# Nanobody replacements against AhpD

A phenylalanine stands out from the helical surface of alkyl hydroperoxide reductase AhpD from Desulfovibrionales, forming a hydrophobic patch with a nearby leucine amid polar and charged side chains. The binder is a 116-residue nanobody. Every structure here is predicted, and every statement about binding is inferred from those models without measurement.

Target sequence: MEPAEKATELFRQMNKNRRDVFKAYQSFTSSIKKGSSIEDKYQSLILIACSILSQCDMCISLHVQNAATHGATKDEIIDAGLLAVAMGGSPRMMYMRHIYEEVDKLFD

Starting nanobody: EVQLVESGGGLVQPGRSLTLSCAASGFTFGDNNAGWYRQAPGKQRELVAAIYKENIFNADSVKGRFTISRDNAKNSIYLQMNSLRPEDTALYYCAAAEGDGFPQYWGQGTQVTVSS

Folding the sequences together gives this model.
């Protein structure tokens, strides 16, 4: 199962079995983003870098797709990941493969 | 209580057009992330088009042929599918999220079949 599908299934399960907890988490993250001085596109690019540093493949898939739907280009998405590699080195560079897999689905 | 109900699917010949509709109840599309996904037999579900605030995204596989739109007065989103090809044959899902995340609400899907 691909990381995006794993994340989707996780959210479906949480929304079904622990809806109040899931809604509280969504409300919390929404509050951070709403009214932020950082535009939605750049929020998504920052979160790509965070996801690479955290080595979370499902998070990478989520934030790459969000960045694309918020108007980020393929190159901006790749470069956001590379900034995380600059901070985290080779172990984070390995997680760049997930960015390339996701952009190949979204862009040519 | 959230329901997304797709309609407009069917059997069409290559080169023709189809419009899919998705009406929501218990949820307001508004500025939330919403979109159309599709799944062909034996393949992974893939994002086709999305709308978030004023931003519209189309996957490269359908760019120039498919157009997503939103009508907040009718609390609905649409997918205009032009120049349909056999490879567009799939079950098409309406999906939405509160905010900008992966969809948490999914419709049951409407079948689109493109063949001679």
């Amino acid at each position: 199962m691909e990381p995006a599908e794993k994340a989707t299934e996780l959210f479906r399960q949480m929304n079904k079995n622990r809806r109040d907890v899931f809604k509280a988490y969504q409300s919390f993250t929404s509050s951070i983003k709403k009214g932020s001085s950082i535009e939605d596109k750049y929020q998504s690019l920052i979160l790509i870098a965070c996801s690479i540093l955290s080595q979370c493949d499902m998070c990478i898939s989520l934030h790459v797709q969000n960045a694309a739907t918020h108007g980020a280009t393929k190159d901006e998405i790749i470069d956001a990941g590379l900034l995380a590699v600059a901070m985290g080195g080779s172990p984070r560079m390995m997680y760049m493969r997930h960015i390339y897999e996701e952009v190949d689905k979204l862009f040519d | 209580e959230v329901q997304l109900v797709e309609s407009g699917g069917g059997l069409v010949q290559p080169g023709r057009s189809l419009t899919l509709s998705c009406a929501a109840s218990g949820f307001t599309f508004g500025d939330n992330n919403a979109g159309w996904y599709r799944q062909a037999p034996g393949k992974q579900r893939e994002l086709v088009a999305a709308i978030y605030k004023e931003n519209i995204f189309n996957a490269d596989s359908v760019k120039g042929r498919f157009t997503i739109s939103r009508d907040n007065a009718k609390n609905s989103i649409y997918l205009q599918m032009n120049s349909l090809r056999p490879e567009d044959t799939a079950l098409y899902y309406c999906a939405a999220a509160e905010g900008d995340g992966f969809p948490q609400y999914w419709g049951q899907g409407t079948q689109v079949t493109v063949s001679s």

Numbering runs sequentially along each chain. Initially, the binder's CDR3 places Phe102 on that patch, target Phe11 and Leu62, while CDR2 lies against target Thr69 and His70. Each mutant is built on and compared with the incumbent, the best design so far.

## Glu98His + Phe102Met

The prediction places Glu98His + Phe102Met below the incumbent. In CDR3, Glu98 forms a salt bridge with target Lys23, whereas histidine only grazes target Gln26. Methionine still covers target Phe11 and Leu62, so the cost could lie in the lost charge, the lost ring or both.

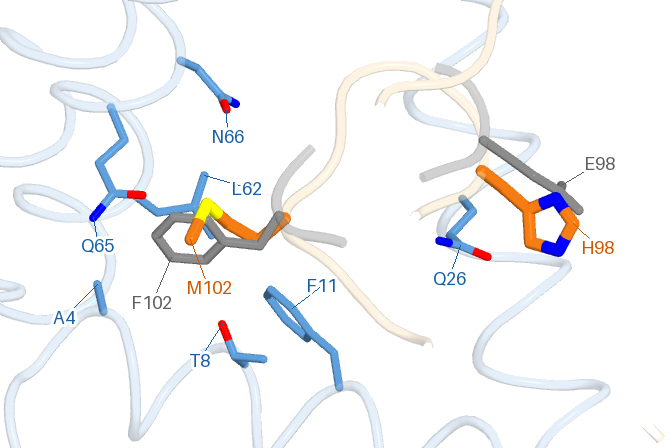
Glu98His + Phe102Met near target Phe11, Gln26 and Leu62, with old side chains gray, new ones orange and target residues blue. In every panel, a dashed line is a polar contact in that particular model; a bond that most other predictions lack is treated as absent in the text.

## Asn33Arg + Gly99Asp

Asn33Arg + Gly99Asp improves predicted affinity. In CDR1, arginine hydrogen-bonds to target Asn66, which asparagine hardly reaches. In CDR3, aspartate bonds to target Ser30 where glycine has no lasting contact. These gains apparently outweigh losing the salt bridge from binder Lys53 to target Asp40, and both replacements are carried forward.

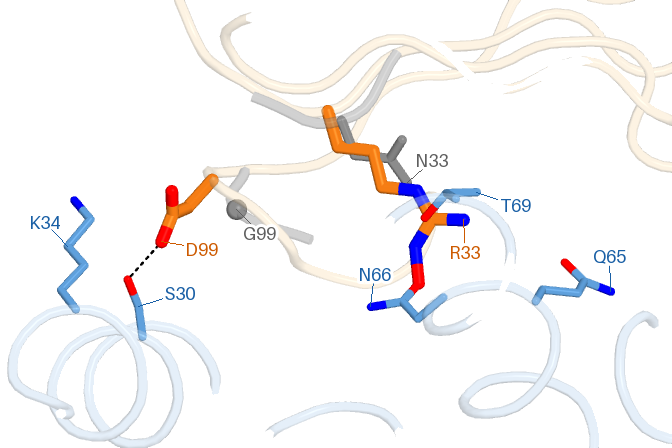
Asn33Arg + Gly99Asp beside target Ser30, Lys34 and Asn66.

## Phe57Thr + Asp100Gln

With Phe57Thr + Asp100Gln, binding is expected to fall sharply. In the incumbent, CDR2's Phe57 rests on target Ala68, Thr69 and Leu106, and CDR3's Asp100 hydrogen-bonds to target His70. The mutant cannot be placed reliably, so its contacts are unknown.

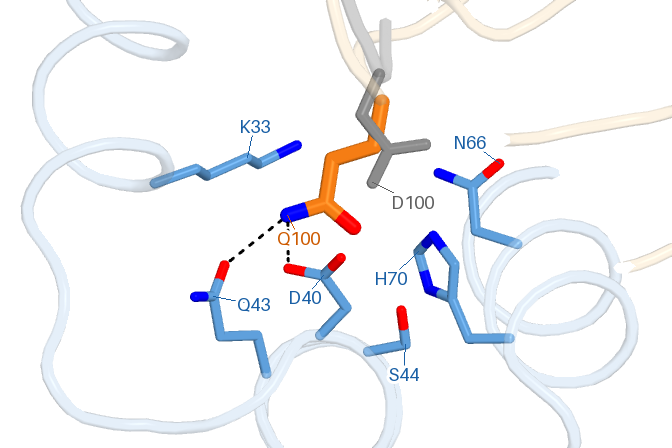
Asp100Gln among target Lys33, Asp40 and His70.

## Asp99Gln + Asp100His

Weaker binding is computed for Asp99Gln + Asp100His. Glutamine preserves the hydrogen bond to target Ser30, while histidine leans on target His70 without aspartate's bond. Removing two negative charges near target Lys33 and Lys34 may be the cost.

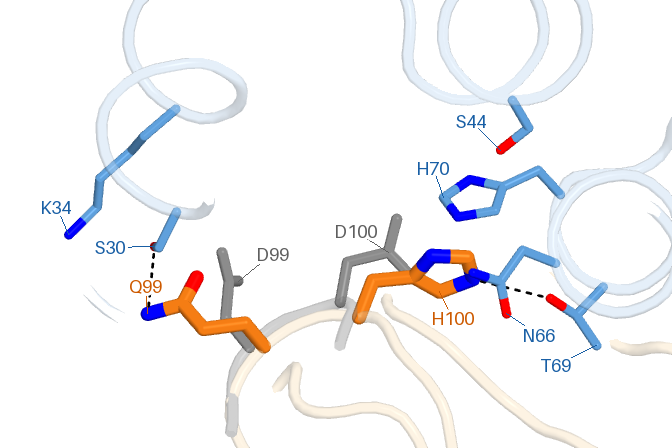
Asp99Gln + Asp100His with target Ser30, Lys34 and His70.

## Phe102Leu + Tyr105Asp

Phe102Leu + Tyr105Asp yields a binder predicted to grip far less firmly. Leucine retains target Phe11 and Leu62 but lacks the ring's reach to His63 and Asn66. Further along CDR3, aspartate turns a glancing contact with target Asn15 into a hydrogen bond, apparently insufficient compensation.

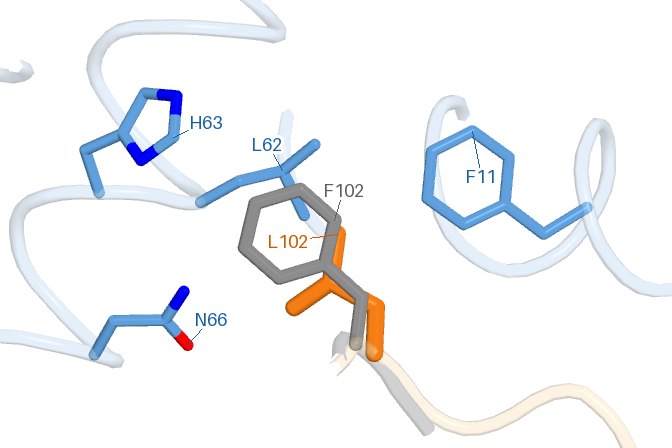
Phe102Leu against target Phe11, Leu62, His63 and Asn66.

## Arg33Ala + Asp99Gly

For Arg33Ala + Asp99Gly, the computed verdict is weakened binding. The hydrogen bonds to target Asn66 and Ser30 disappear. Salt bridges to target Asp40 and Lys33 return without rescuing the mutant, suggesting that the removed pair contributes more.

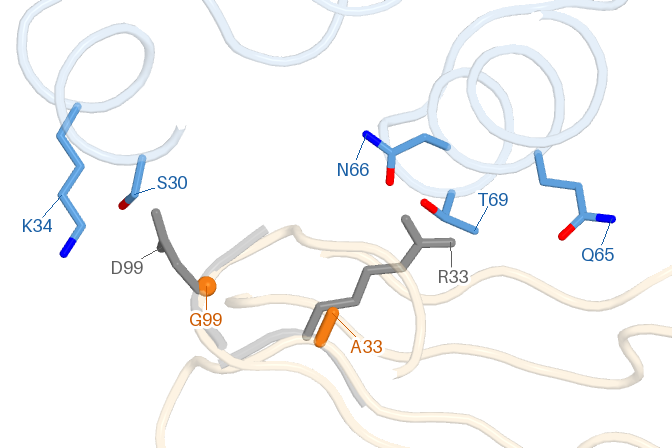
Arg33Ala + Asp99Gly near target Ser30 and Asn66.

## Tyr52Leu + Tyr105Phe

Modelling puts Tyr52Leu + Tyr105Phe far below the incumbent. Leucine in CDR2 still meets target His70, while phenylalanine gives up only a faint touch on target Asn15. Binder Asp100 also loses its bond to target His70, but these modest changes do not fully explain so large a drop.

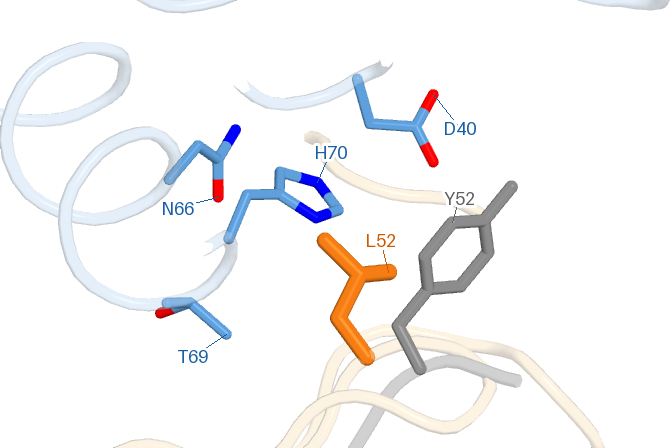
Tyr52Leu beside target Asp40, Thr69 and His70.

## Ala97Ser + Gln104Tyr

Predicted affinity rises with Ala97Ser + Gln104Tyr, both in CDR3. Glutamine's hydrogen bond to target Gln26 gives way to a ring lying against target Phe11, Phe22 and Gln26, plausibly burying more hydrophobic surface. Neither residue at binder position 97 makes steady contact, though an indirect contribution remains possible. Both replacements join the incumbent.

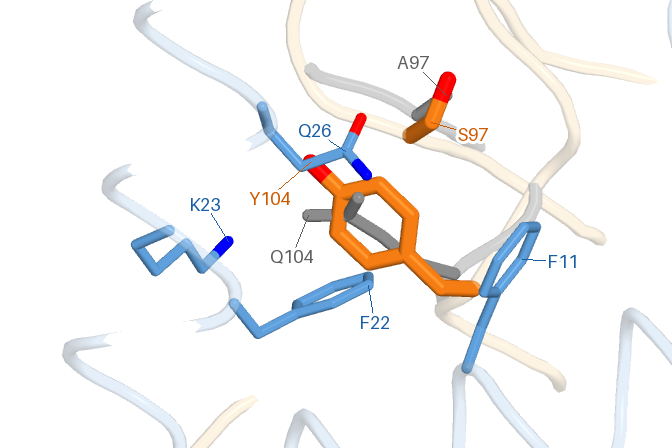
Ala97Ser + Gln104Tyr with target Phe11, Phe22 and Gln26.

## Phe57Arg + Phe102Pro

Once Phe57Arg + Phe102Pro is introduced, expected binding decreases steeply. Arginine abandons the ring's seat on target Ala68, Thr69 and Leu106, merely brushing Gln65 and Leu106. Proline still meets target Phe11 and Leu62, but offers less surface and may strain CDR3.

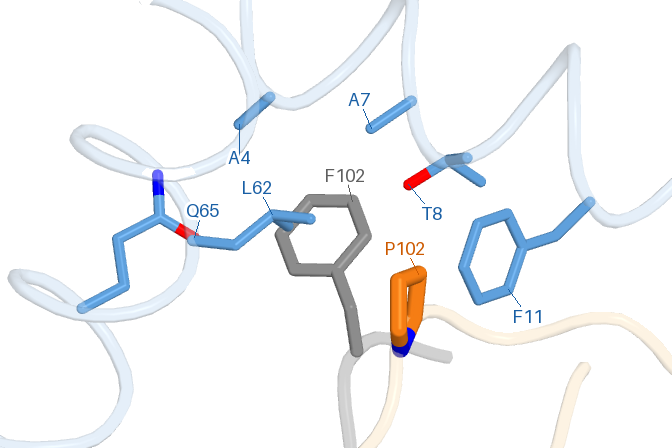
Phe102Pro near target Thr8, Phe11 and Leu62.

## Ala34Ser + Pro103Phe

Tighter binding is computed for Ala34Ser + Pro103Phe. Position 34 in CDR1 has no steady contact before or after, and Phe103 in CDR3 only skims target Phe11, where proline has no steady contact either. The benefit may be indirect, since binder Tyr37 now settles on target Gln65, and binder Gln39 and Arg33 bond to target Glu5 and Asn66 respectively. Both replacements are kept.

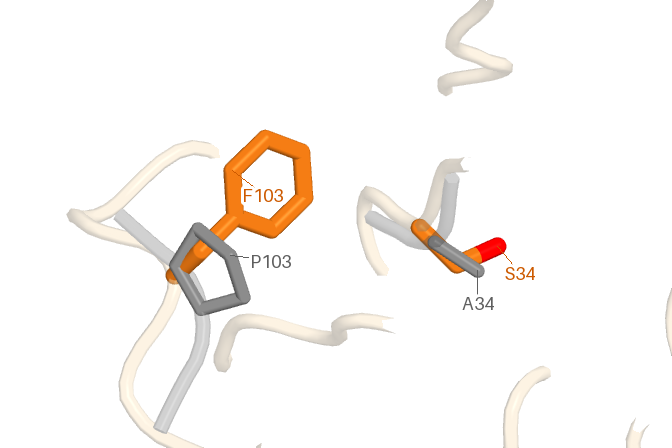
Ala34Ser + Pro103Phe, with no target residue near enough to draw.

## Asp100Trp + Phe103Ile

Asp100Trp + Phe103Ile gives a looser predicted grip. Tryptophan lies against target Lys33, Ser44, Asn66 and His70, but forfeits aspartate's salt bridge to Lys33 and hydrogen bond to His70. Isoleucine only grazes target Thr8 and Phe11. Bulk seems a poor substitute for matched polar contacts.

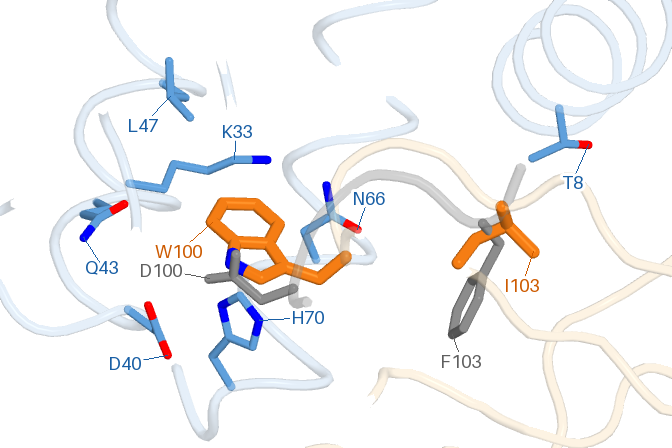
Asp100Trp + Phe103Ile with target Thr8, Lys33, Asn66 and His70.

## Arg33Ala + Phe57Val

The prediction for Arg33Ala + Phe57Val is greatly weakened binding. Alanine loses arginine's hydrogen bonds to target Asn66 and Thr69, and valine keeps only target Ala68 from the ring's footprint. The nanobody shifts, suggesting that these side chains together help fix its orientation.

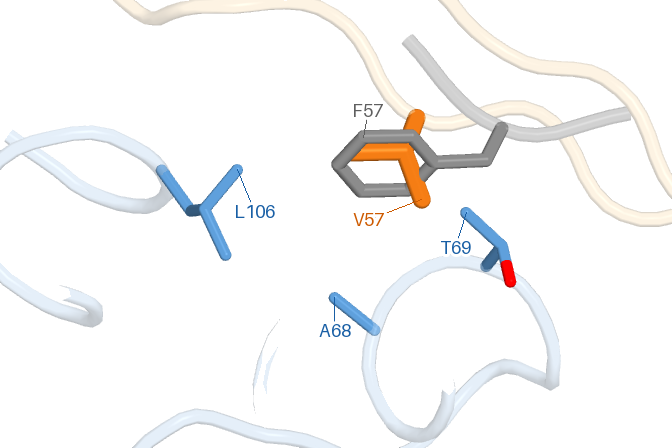
Phe57Val against target Ala68, Thr69 and Leu106.

## Ala59Leu + Phe102Val

Ala59Leu + Phe102Val ranks far below the incumbent in the models. Leucine in CDR2 makes fuller contact with target Leu106 than alanine does. Valine, like leucine earlier at binder position 102, holds target Phe11 and Leu62 but misses His63 and Asn66, again pointing to the ring's reach.

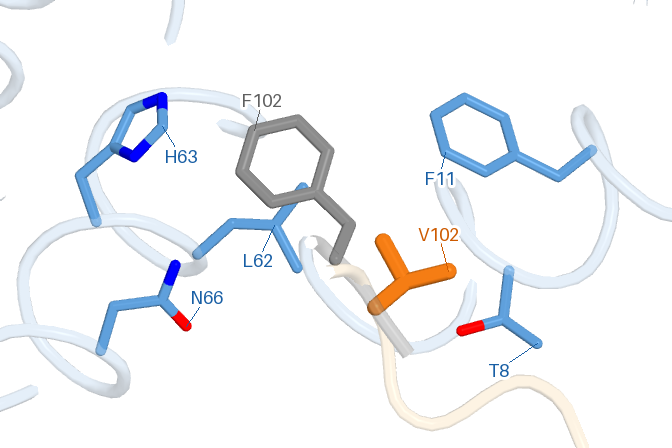
Phe102Val beside target Phe11, Leu62, His63 and Asn66.

## Asp99Gly + Tyr104Ala

Asp99Gly + Tyr104Ala lowers predicted affinity. Glycine surrenders the hydrogen bond to target Ser30 and the salt bridge that aspartate now makes with target Lys34. Alanine keeps target Phe22 but leaves Phe11 and Gln26. Either loss could account for the decline.

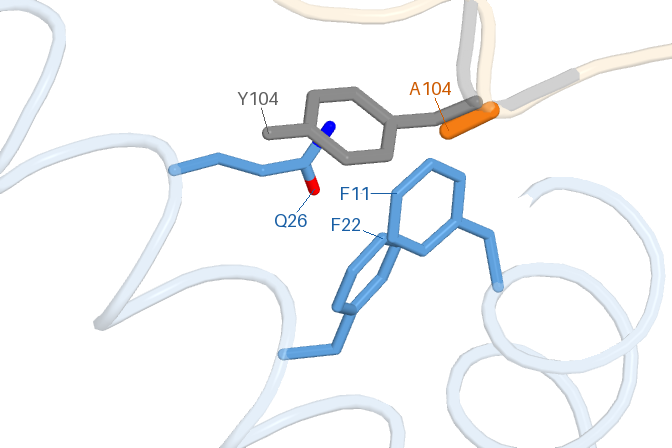
Tyr104Ala near target Phe11, Phe22 and Gln26.

## Arg33Asn + Tyr104Gln

With Arg33Asn + Tyr104Gln, which restores two starting residues, binding is expected to drop greatly. Asparagine scarcely reaches target Asn66 and Thr69, while glutamine regains its bond to target Gln26 at the expense of aromatic packing. This supports the pair's value without separating their contributions.

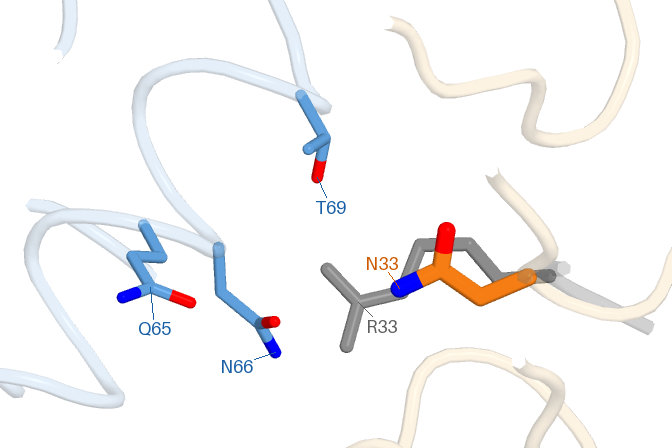
Arg33Asn with target Gln65, Asn66 and Thr69.

## Tyr52Asn + Tyr105Gly

Much weaker binding is computed for Tyr52Asn + Tyr105Gly. Asparagine only skims target His70, where the ring sits snugly, and glycine removes the hydrogen bond that binder Tyr105 now makes to target Gln26. Framework hydrogen bonds to target Glu5 and Thr8 also go, so the damage may spread beyond the loops.

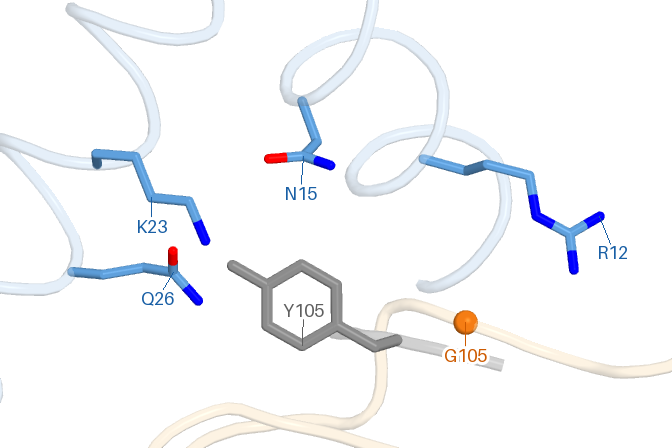
Tyr105Gly among target Arg12, Asn15, Lys23 and Gln26.

## Glu98Gln + Tyr104Phe

Glu98Gln + Tyr104Phe yields a binder modelled to hold far less firmly. Neutral glutamine loses the salt bridge to target Lys23, as histidine does at this position. Phenylalanine stays on target Phe11 and Phe22 but trades Gln26 for Arg12 and Asn15. The missing charge, the missing hydroxyl or both may be responsible.

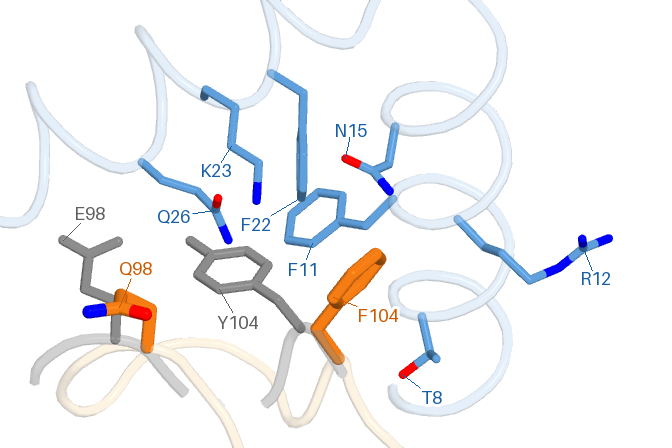
Glu98Gln + Tyr104Phe near target Phe11, Phe22, Lys23 and Gln26.

## The resulting design

The best design carries Asn33Arg + Ala34Ser + Ala97Ser + Gly99Asp + Pro103Phe + Gln104Tyr. It is predicted to bind far better than the start, with a confidently modelled interface.

Final sequence: EVQLVESGGGLVQPGRSLTLSCAASGFTFGDNRSGWYRQAPGKQRELVAAIYKENIFNADSVKGRFTISRDNAKNSIYLQMNSLRPEDTALYYCAASEDDGFFYYWGQGTQVTVSS

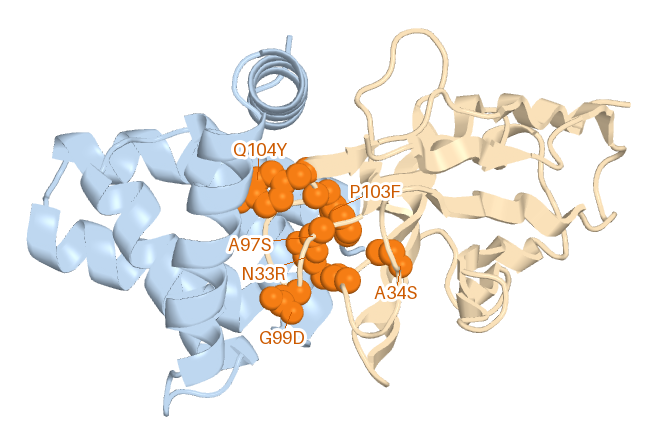
The final complex, with the target pale blue, the binder pale orange and side chains changed from the start as orange spheres.

## What this target wants

The predictions favor aromatic rings on the target's hydrophobic patches: binder Phe102 across target Phe11, Leu62, His63 and Asn66, binder Tyr104 on target Phe11 and Phe22, and binder Phe57 on target Ala68, Thr69 and Leu106. They also favor retaining binder Tyr52 against target His70 and binder Tyr105 at target Gln26.

Around those rings, they prefer an acidic CDR3, with Glu98, Asp99 and Asp100 pairing with target Lys23, Lys34 and Lys33 respectively, and a long hydrogen-bond donor, binder Arg33, reaching target Asn66 and Thr69. The framework extends the interface to both ends of the target chain.

Because replacements come in pairs, each individual preference remains an inference. Still, the predictions argue against shrinking these rings, neutralizing the acids or shortening the arginine. Nor do they reward trading these contacts for the salt bridge between binder Lys53 and target Asp40, which repeatedly returns in mutants expected to bind more weakly.